A nanobody against a Bartonella Imm8 family immunity protein

The starting design is a 112-residue nanobody, modelled against an Imm8 family immunity protein from an unclassified Bartonella.

Target sequence: MPKKYTKLISKQLEIKGFHCSDIDNIEKWKPLDNCVFYSLDMYIGYRGEDGSDIYSVMIATREGIAQLKHNNLNRPYKIILIEKYSWQKVKDIIQNILSNAKQIISQIDAQLYLCQYFSWEYEGMINR

Starting nanobody: EVQLVESGGGLVQAGGSLRLSCVASGIDSGLDLMAWYRQPPGNERDWVATILDDDTSYADSVKGRFTVSRDNAKNTLYLQMNSLEPEDTATYYCWDFLRGIWGQGTLVTVSS

Structure prediction before any mutation:
Amino acid sequence: MPKKYTKLISKQLEIKGFHCSDIDNIEKWKPLDNCVFYSLDMYIGYRGEDGSDIYSVMIATREGIAQLKHNNLNRPYKIILIEKYSWQKVKDIIQNILSNAKQIISQIDAQLYLCQYFSWEYEGMINR
Amino acid sequence: EVQLVESGGGLVQAGGSLRLSCVASGIDSGLDLMAWYRQPPGNERDWVATILDDDTSYADSVKGRFTVSRDNAKNTLYLQMNSLEPEDTATYYCWDFLRGIWGQGTLVTVSS
Repeated sequence: MPKKYTKLISKQLEIKGFHCSDIDNIEKWKPLDNCVFYSLDMYIGYRGEDGSDIYSVMIATREGIAQLKHNNLNRPYKIILIEKYSWQKVKDIIQNILSNAKQIISQIDAQLYLCQYFSWEYEGMINR
Repeated sequence: EVQLVESGGGLVQAGGSLRLSCVASGIDSGLDLMAWYRQPPGNERDWVATILDDDTSYADSVKGRFTVSRDNAKNTLYLQMNSLEPEDTATYYCWDFLRGIWGQGTLVTVSS
């Protein structure tokens, strides 16, 4: 019955897993050179809770983008640009984005924050 | 808060030229990876051009007629459009790949 003075508890965002359709075992993949361009799926939820939503972002290097052909940047991808590719740098950037989230009390708060950096899988449906 | 605002659209006769601008505000770094898109009336948004630093690429339909450039001191992306055709009629949008944001659009109408 303490409804008027409910303490607001901020939740912590957490990566539940990674997936890349084009590259098997993305977490252990090592490119032959620094030409990198791939879409990364992220399962993001809350620490200590089951469940996640899927977000995506393009991972690229300048060398990878410079080698793209006519249709590869013809969609409005959100891109994380890395100077020298390593999986650890990808993880570090994404973890830093999640750790900088503040005042996440509701699912709407999480979606608003994450959509600044990533594409949410249902983003197009919300605009209807 | 980061915003992109397009301008420079208008009515022009076929064969004419326009220069569109996309001004970014509230940003903390330059406009390294940007694109122009356009949406013809009643159609989907189509890619026009992309710029990464000094490297550019263009849709086949605009090659040789359109030139994308930028001035990082002014946080401004440009699209120079020459030899305009009625098929270029559309609302033109800029896209920032690194920040994941669209501008509001500027209408270009090319009359016969």

Numbering is sequential along each chain, with no antibody scheme. All structures here are computed, as is every verdict on whether a mutation helps, harms or preserves binding.

The nanobody sits across a helix, a loop and a strand of the target. At the helix, its Asp32 and Asp53 form salt bridges with target Arg62, and its Leu52 rests on target Ile65. Its Tyr37, Trp47, Thr50 and Trp102 line the target loop from Leu73 to Pro76, while CDR3 continues along that loop to strand residues Lys78 and Ile79. This is our first working design.

Design 1. Phe97Val changes a CDR3 residue that lies against target Leu73, Pro76, Tyr77 and Ile79 and shares a backbone hydrogen bond with Ile79. As a result, predicted affinity falls sharply. No reliable bound arrangement emerges. Valine is hydrophobic but probably too short to span the surface the ring covers.

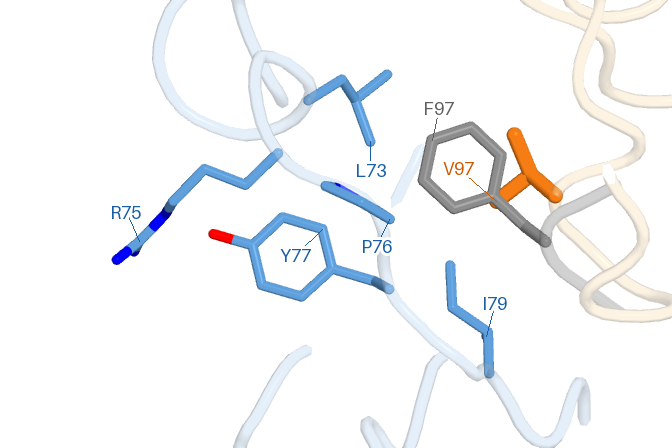
Phe97Val beside target Leu73, Pro76, Tyr77 and Ile79, with the old side chain gray, the new one orange and target residues blue. Here and below, any dashes link polar atoms that lie close in one sampled model; the description keeps to bonds found in a majority of the models.

Design 2. Phe97Gln + Leu98Phe replaces the same ring and its neighbor, which touches target Ile79. With this pair, the modelled hold on the target loosens greatly. The nanobody cannot be placed with confidence. A flexible amide seems a poor substitute on this nonpolar patch, though Phe98 may share the blame.

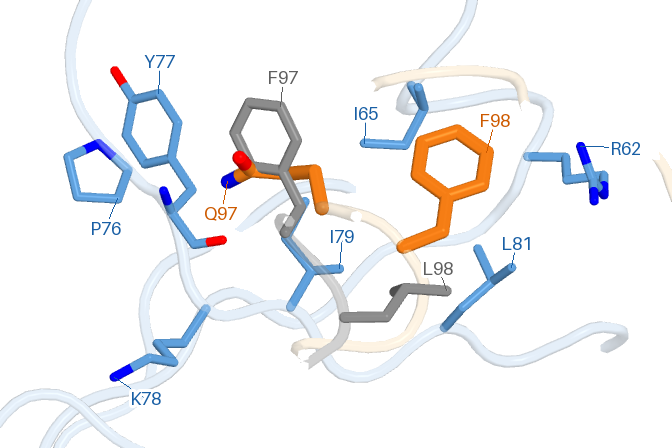
Phe97Gln + Leu98Phe near target Pro76, Tyr77, Lys78, Ile79 and Leu81.

Design 3. Asp53Glu lengthens the CDR2 acid paired with target Arg62. The variant is predicted to bind about as well as the working design, which stays unchanged. Glu53 keeps the salt bridge, presumably because arginine is flexible enough to meet either acid.

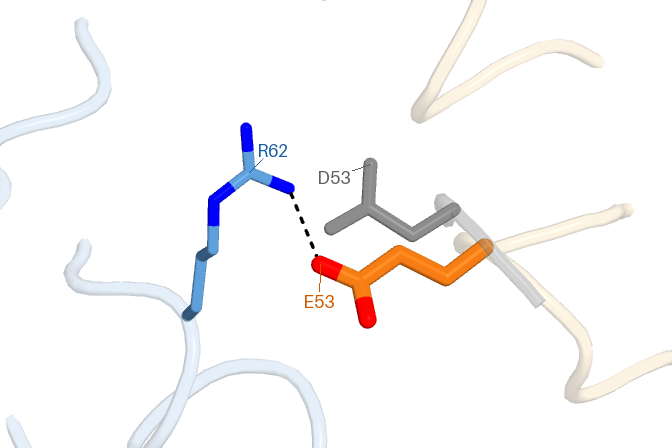
Asp53Glu with target Arg62.

Design 4. Asp32Glu + Gly100Ala alters the CDR1 partner of target Arg62 and a CDR3 glycine that grazes target Lys78. In our computational screen, the pair is predicted to strengthen binding, and it becomes the working design. Glu32 keeps the salt bridge and also lies along Arg62, while Ala100 settles against Lys78. Either added contact could explain the gain.

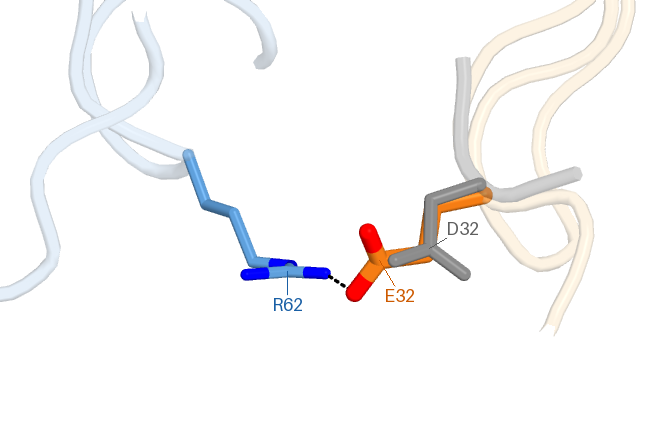
Asp32Glu with target Arg62.

Design 5. Glu32Ile + Leu52Phe removes that CDR1 salt bridge and enlarges the CDR2 residue resting on target Ile65. The computed outcome for target engagement is an improvement, and both mutations carry forward. Ile32 only brushes target Arg62 and Leu81, but Phe52 covers Arg62, Ile65 and Ala66. Binder Tyr37 also gains a hydrogen bond to the target's Asn74 backbone. Broader helix coverage is a plausible cause, and the acid at 32 appears dispensable.

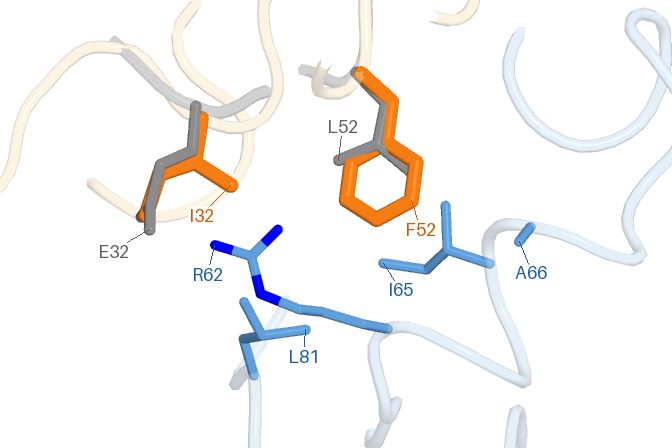
Leu52Phe and Glu32Ile near target Arg62, Ile65, Ala66 and Leu81.

Design 6. Phe52Lys + Trp95Met replaces the ring on the helix and a CDR3 tryptophan that contacts target Pro76 and Lys78 and hydrogen-bonds to the Tyr77 backbone. Relative to the working design, the pair seems to strongly disfavor the modelled complex. No dependable pose results. Lysine would bring positive charge near target Arg62, and methionine lacks the indole's broad face and hydrogen-bond donor; either could be costly.

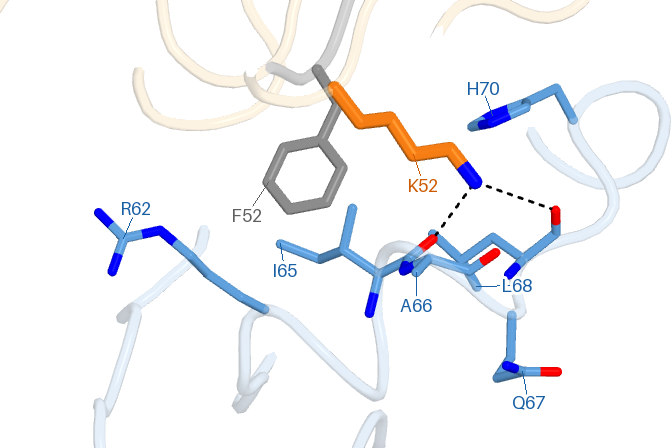
Phe52Lys near target Arg62, Ile65, Ala66 and His70.

Design 7. Ile32Thr + Ser57Asp + Tyr58Asp changes the lightly engaged Ile32, a CDR2 serine against target His70, and a tyrosine with no lasting contact. As a result, predicted affinity increases, giving a new working design. Asp57 stays against His70 and hydrogen-bonds to it and to the target's Asn71 backbone, while binder Asp60 also bonds to His70. Thr32 and Asp58 only skim target Arg62 and His70, respectively. The polar network is the likeliest explanation, although no mutation is isolated.

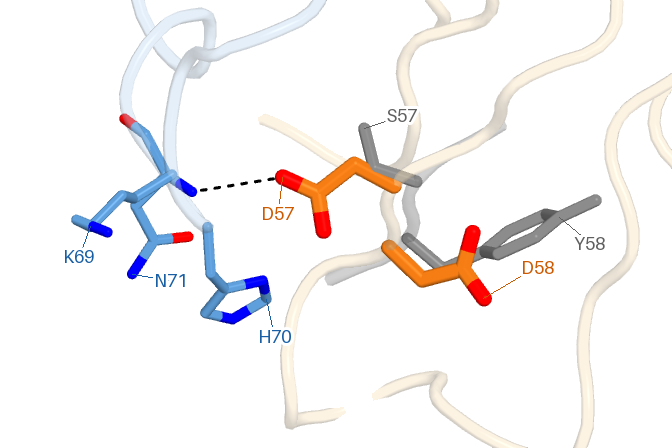
Ser57Asp and Tyr58Asp near target Lys69, His70 and Asn71.

Design 8. Thr50Tyr replaces a CDR2 residue that touches target Leu73 and hydrogen-bonds to its backbone. With this mutation, the modelled hold is essentially unchanged, and we keep threonine. Tyr50 still contacts Leu73, but that hydrogen bond disappears, as does the one from binder Tyr37 to target Asn74. Packing may matter more here than hydrogen bonding.

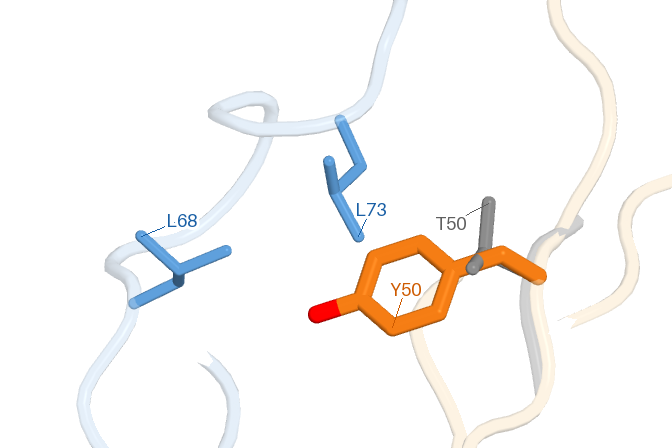
Thr50Tyr near target Leu68 and Leu73.

Design 9. Asp57Ser + Asp58Tyr + Ala100Gln reverts the acids beside target His70 and lengthens the residue on target Lys78. The variant is predicted to be a far worse binder than the working design, so we drop it. Ser57 still touches His70, Tyr58 grazes Asn71 and Gln100 contacts Lys78, but the hydrogen bonds from binder positions 57 and 60 vanish. Binder Thr50 leaves target Leu73, and binder Trp95 loses its bond to Tyr77. Dismantling the His70 network probably hurts, though Gln100 may contribute.

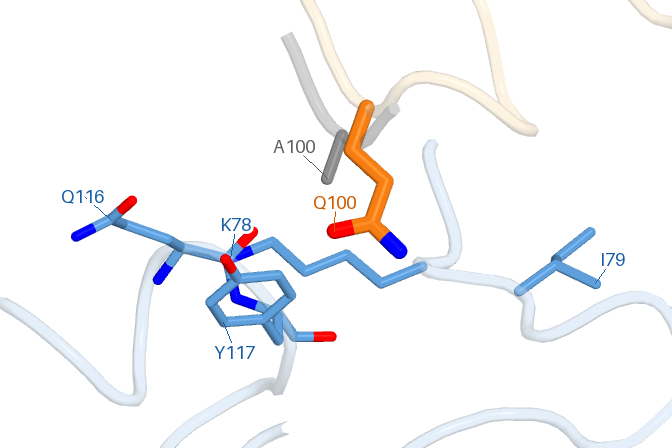
Ala100Gln near target Lys78, Ile79, Gln116 and Tyr117.

Design 10. Trp95Val + Phe97Asn shrinks both CDR3 aromatics, which together cover target Leu73 and Pro76 through Ile79. Our screen predicts much weaker binding. It finds no convincing complex, probably because such short side chains leave the loop and strand poorly covered.

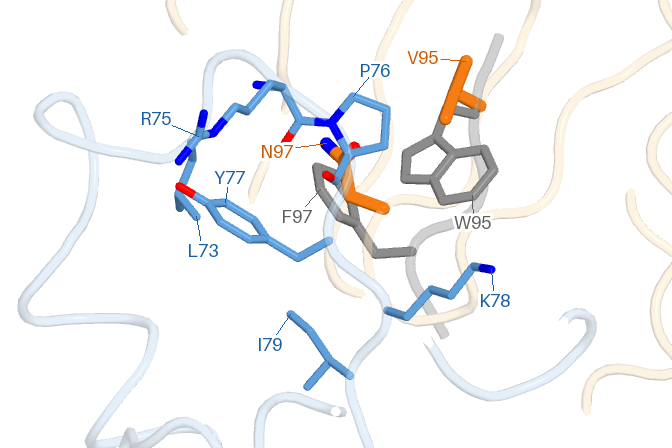
Phe97Asn and Trp95Val near target Leu73, Pro76, Tyr77, Lys78 and Ile79.

Design 11. Asp53Asn + Asp57Glu + Asp58Tyr neutralizes the partner of target Arg62, extends the acid bonded to target His70 and Asn71, and replaces the one skimming His70. The computed outcome for engagement is a large loss. The nanobody's placement becomes uncertain. Asparagine cannot form the salt bridge and glutamate may overreach the loop, but the mutations cannot be disentangled.

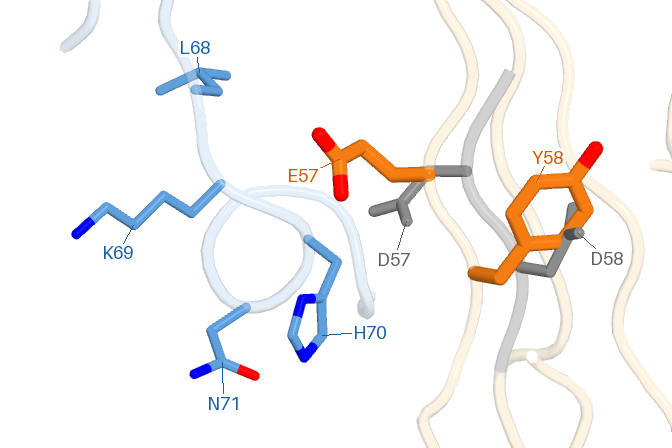
Asp57Glu and Asp58Tyr near target Lys69, His70 and Asn71.

Design 12. Phe97Tyr adds a hydroxyl to the ring lying on target Leu73, Pro76, Tyr77 and Ile79. Relative to the working design, it is predicted to favor complex formation, and we adopt it. Tyr97 retains that packing and the backbone pairing with Ile79, and adds a hydrogen bond to the Leu73 backbone. This bond, presumably through the hydroxyl, seems to outweigh the loss of binder Tyr37's bond to target Asn74.

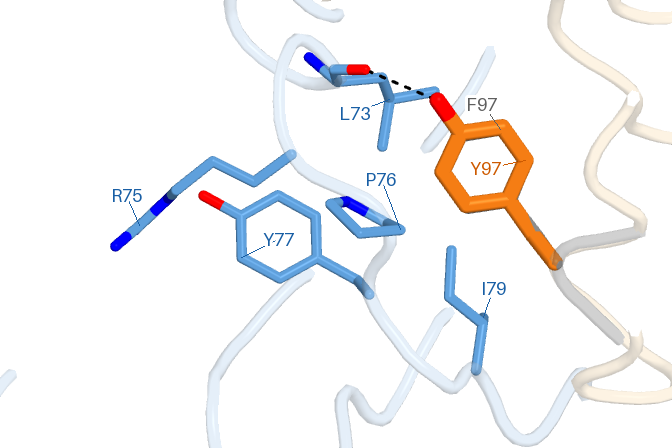
Phe97Tyr beside target Leu73, Pro76, Tyr77 and Ile79.

Design 13. Phe52Leu + Asp53Glu changes the ring over target Arg62, Ile65 and Ala66 and the acid paired with Arg62. As a result, predicted affinity drops steeply, and the pair is set aside. Glu53 preserves the salt bridge, but Leu52 reaches only Ile65. Since Asp53Glu alone was neutral in an earlier background, suspicion falls on losing the ring.

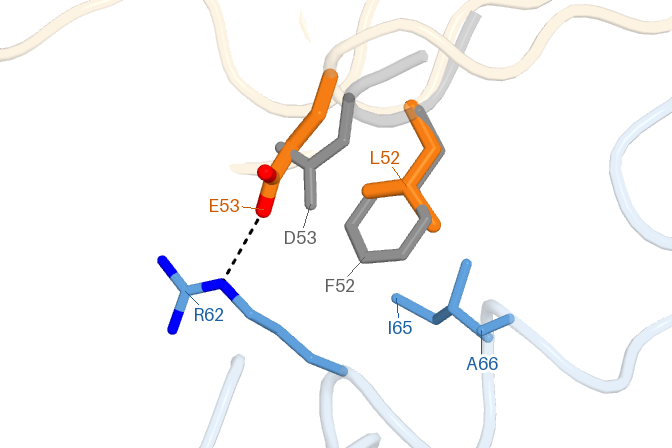
Phe52Leu + Asp53Glu near target Arg62, Ile65 and Ala66.

Design 14. Phe52Trp + Asp58Thr enlarges that same ring and replaces the acid at the edge of target His70. With these mutations, the modelled hold loosens, so neither is kept. Trp52 contacts target Ile65 and Leu68 and bonds to the Ile65 backbone, but leaves Arg62 and Ala66; Thr58 still skims His70. Binder Trp47 and Tyr97 gain hydrogen bonds to the loop backbone, while binder Trp95 loses its Tyr77 bond and Lys78 contact. The larger ring may shift the whole fit, although the lost charge could also matter.

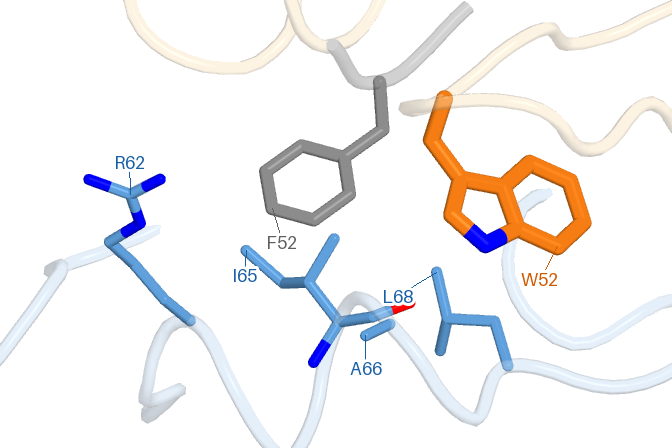
Phe52Trp near target Arg62, Ile65, Ala66 and Leu68.

Design 15. Thr50Gly removes a side chain resting on target Leu73. The variant is expected to bind far worse than the working design. Gly50 makes no lasting contact, and binder Leu33, Tyr37 and Trp47 lose packing on target Leu73, Asn74 and Asn71, respectively, although binder Glu44 picks up target Arg128. Given that tyrosine was tolerated, this position seems to need a side chain that supports the loop.

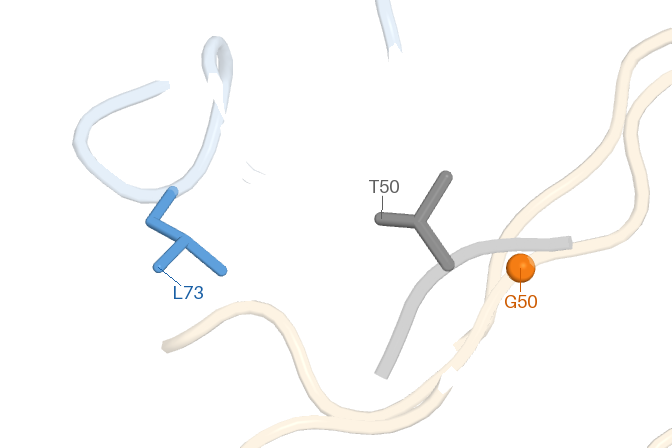
Thr50Gly with target Leu73.

Design 16. Gly30Ser changes a CDR1 residue with no regular target contact. Our screen predicts little change in binding, and glycine stays. Ser30 also remains clear of the target, which probably explains the indifference.

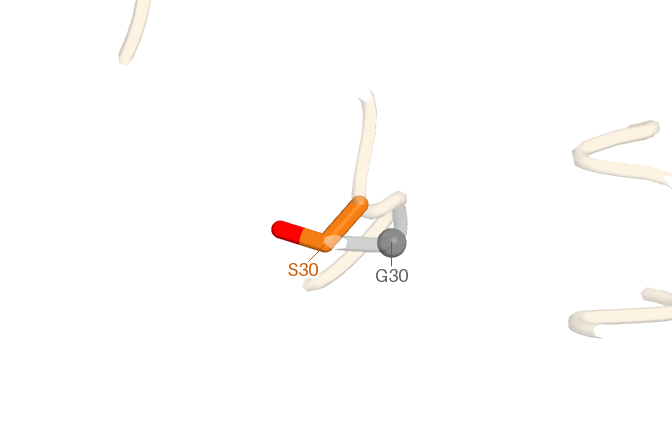
Gly30Ser, with no target residue close enough to be drawn.

Design 12 is the best overall, with a confidently modelled interface and far better predicted binding than the start. It carries Asp32Thr + Leu52Phe + Ser57Asp + Tyr58Asp + Phe97Tyr + Gly100Ala.

Final nanobody: EVQLVESGGGLVQAGGSLRLSCVASGIDSGLTLMAWYRQPPGNERDWVATIFDDDTDDADSVKGRFTVSRDNAKNTLYLQMNSLEPEDTATYYCWDYLRAIWGQGTLVTVSS

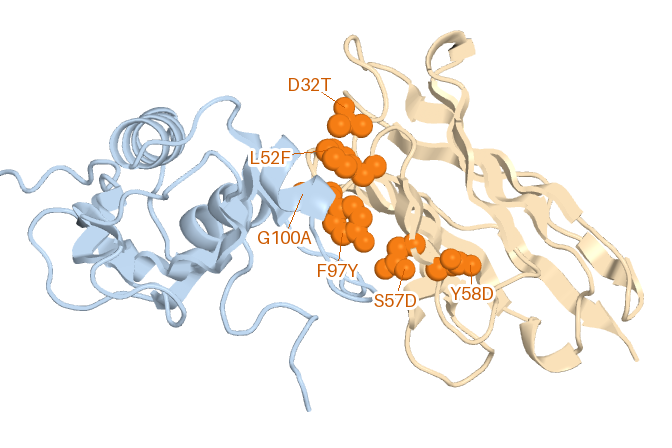
The final complex, target pale blue and binder pale orange, with side chains that differ from the start as orange spheres.

The predictions favor a binder that covers the target's loop and strand with aromatics: tyrosine at binder position 97, for packing plus a bond to the Leu73 backbone, alongside Trp95 and framework Tyr37, Trp47 and Trp102. Position 50 needs a side chain against target Leu73. At the helix, they favor phenylalanine at 52 and an acid at 53 facing target Arg62. Near target His70, they favor aspartate at 57, supported by binder Asp60, though the separate roles of Asp58 and Ala100 remain unresolved. Position 32 is permissive, and position 30 lies outside the interface. The models argue against nonaromatic residues at 97, glycine at 50, and combinations that replace Trp95, Phe52 or Asp57.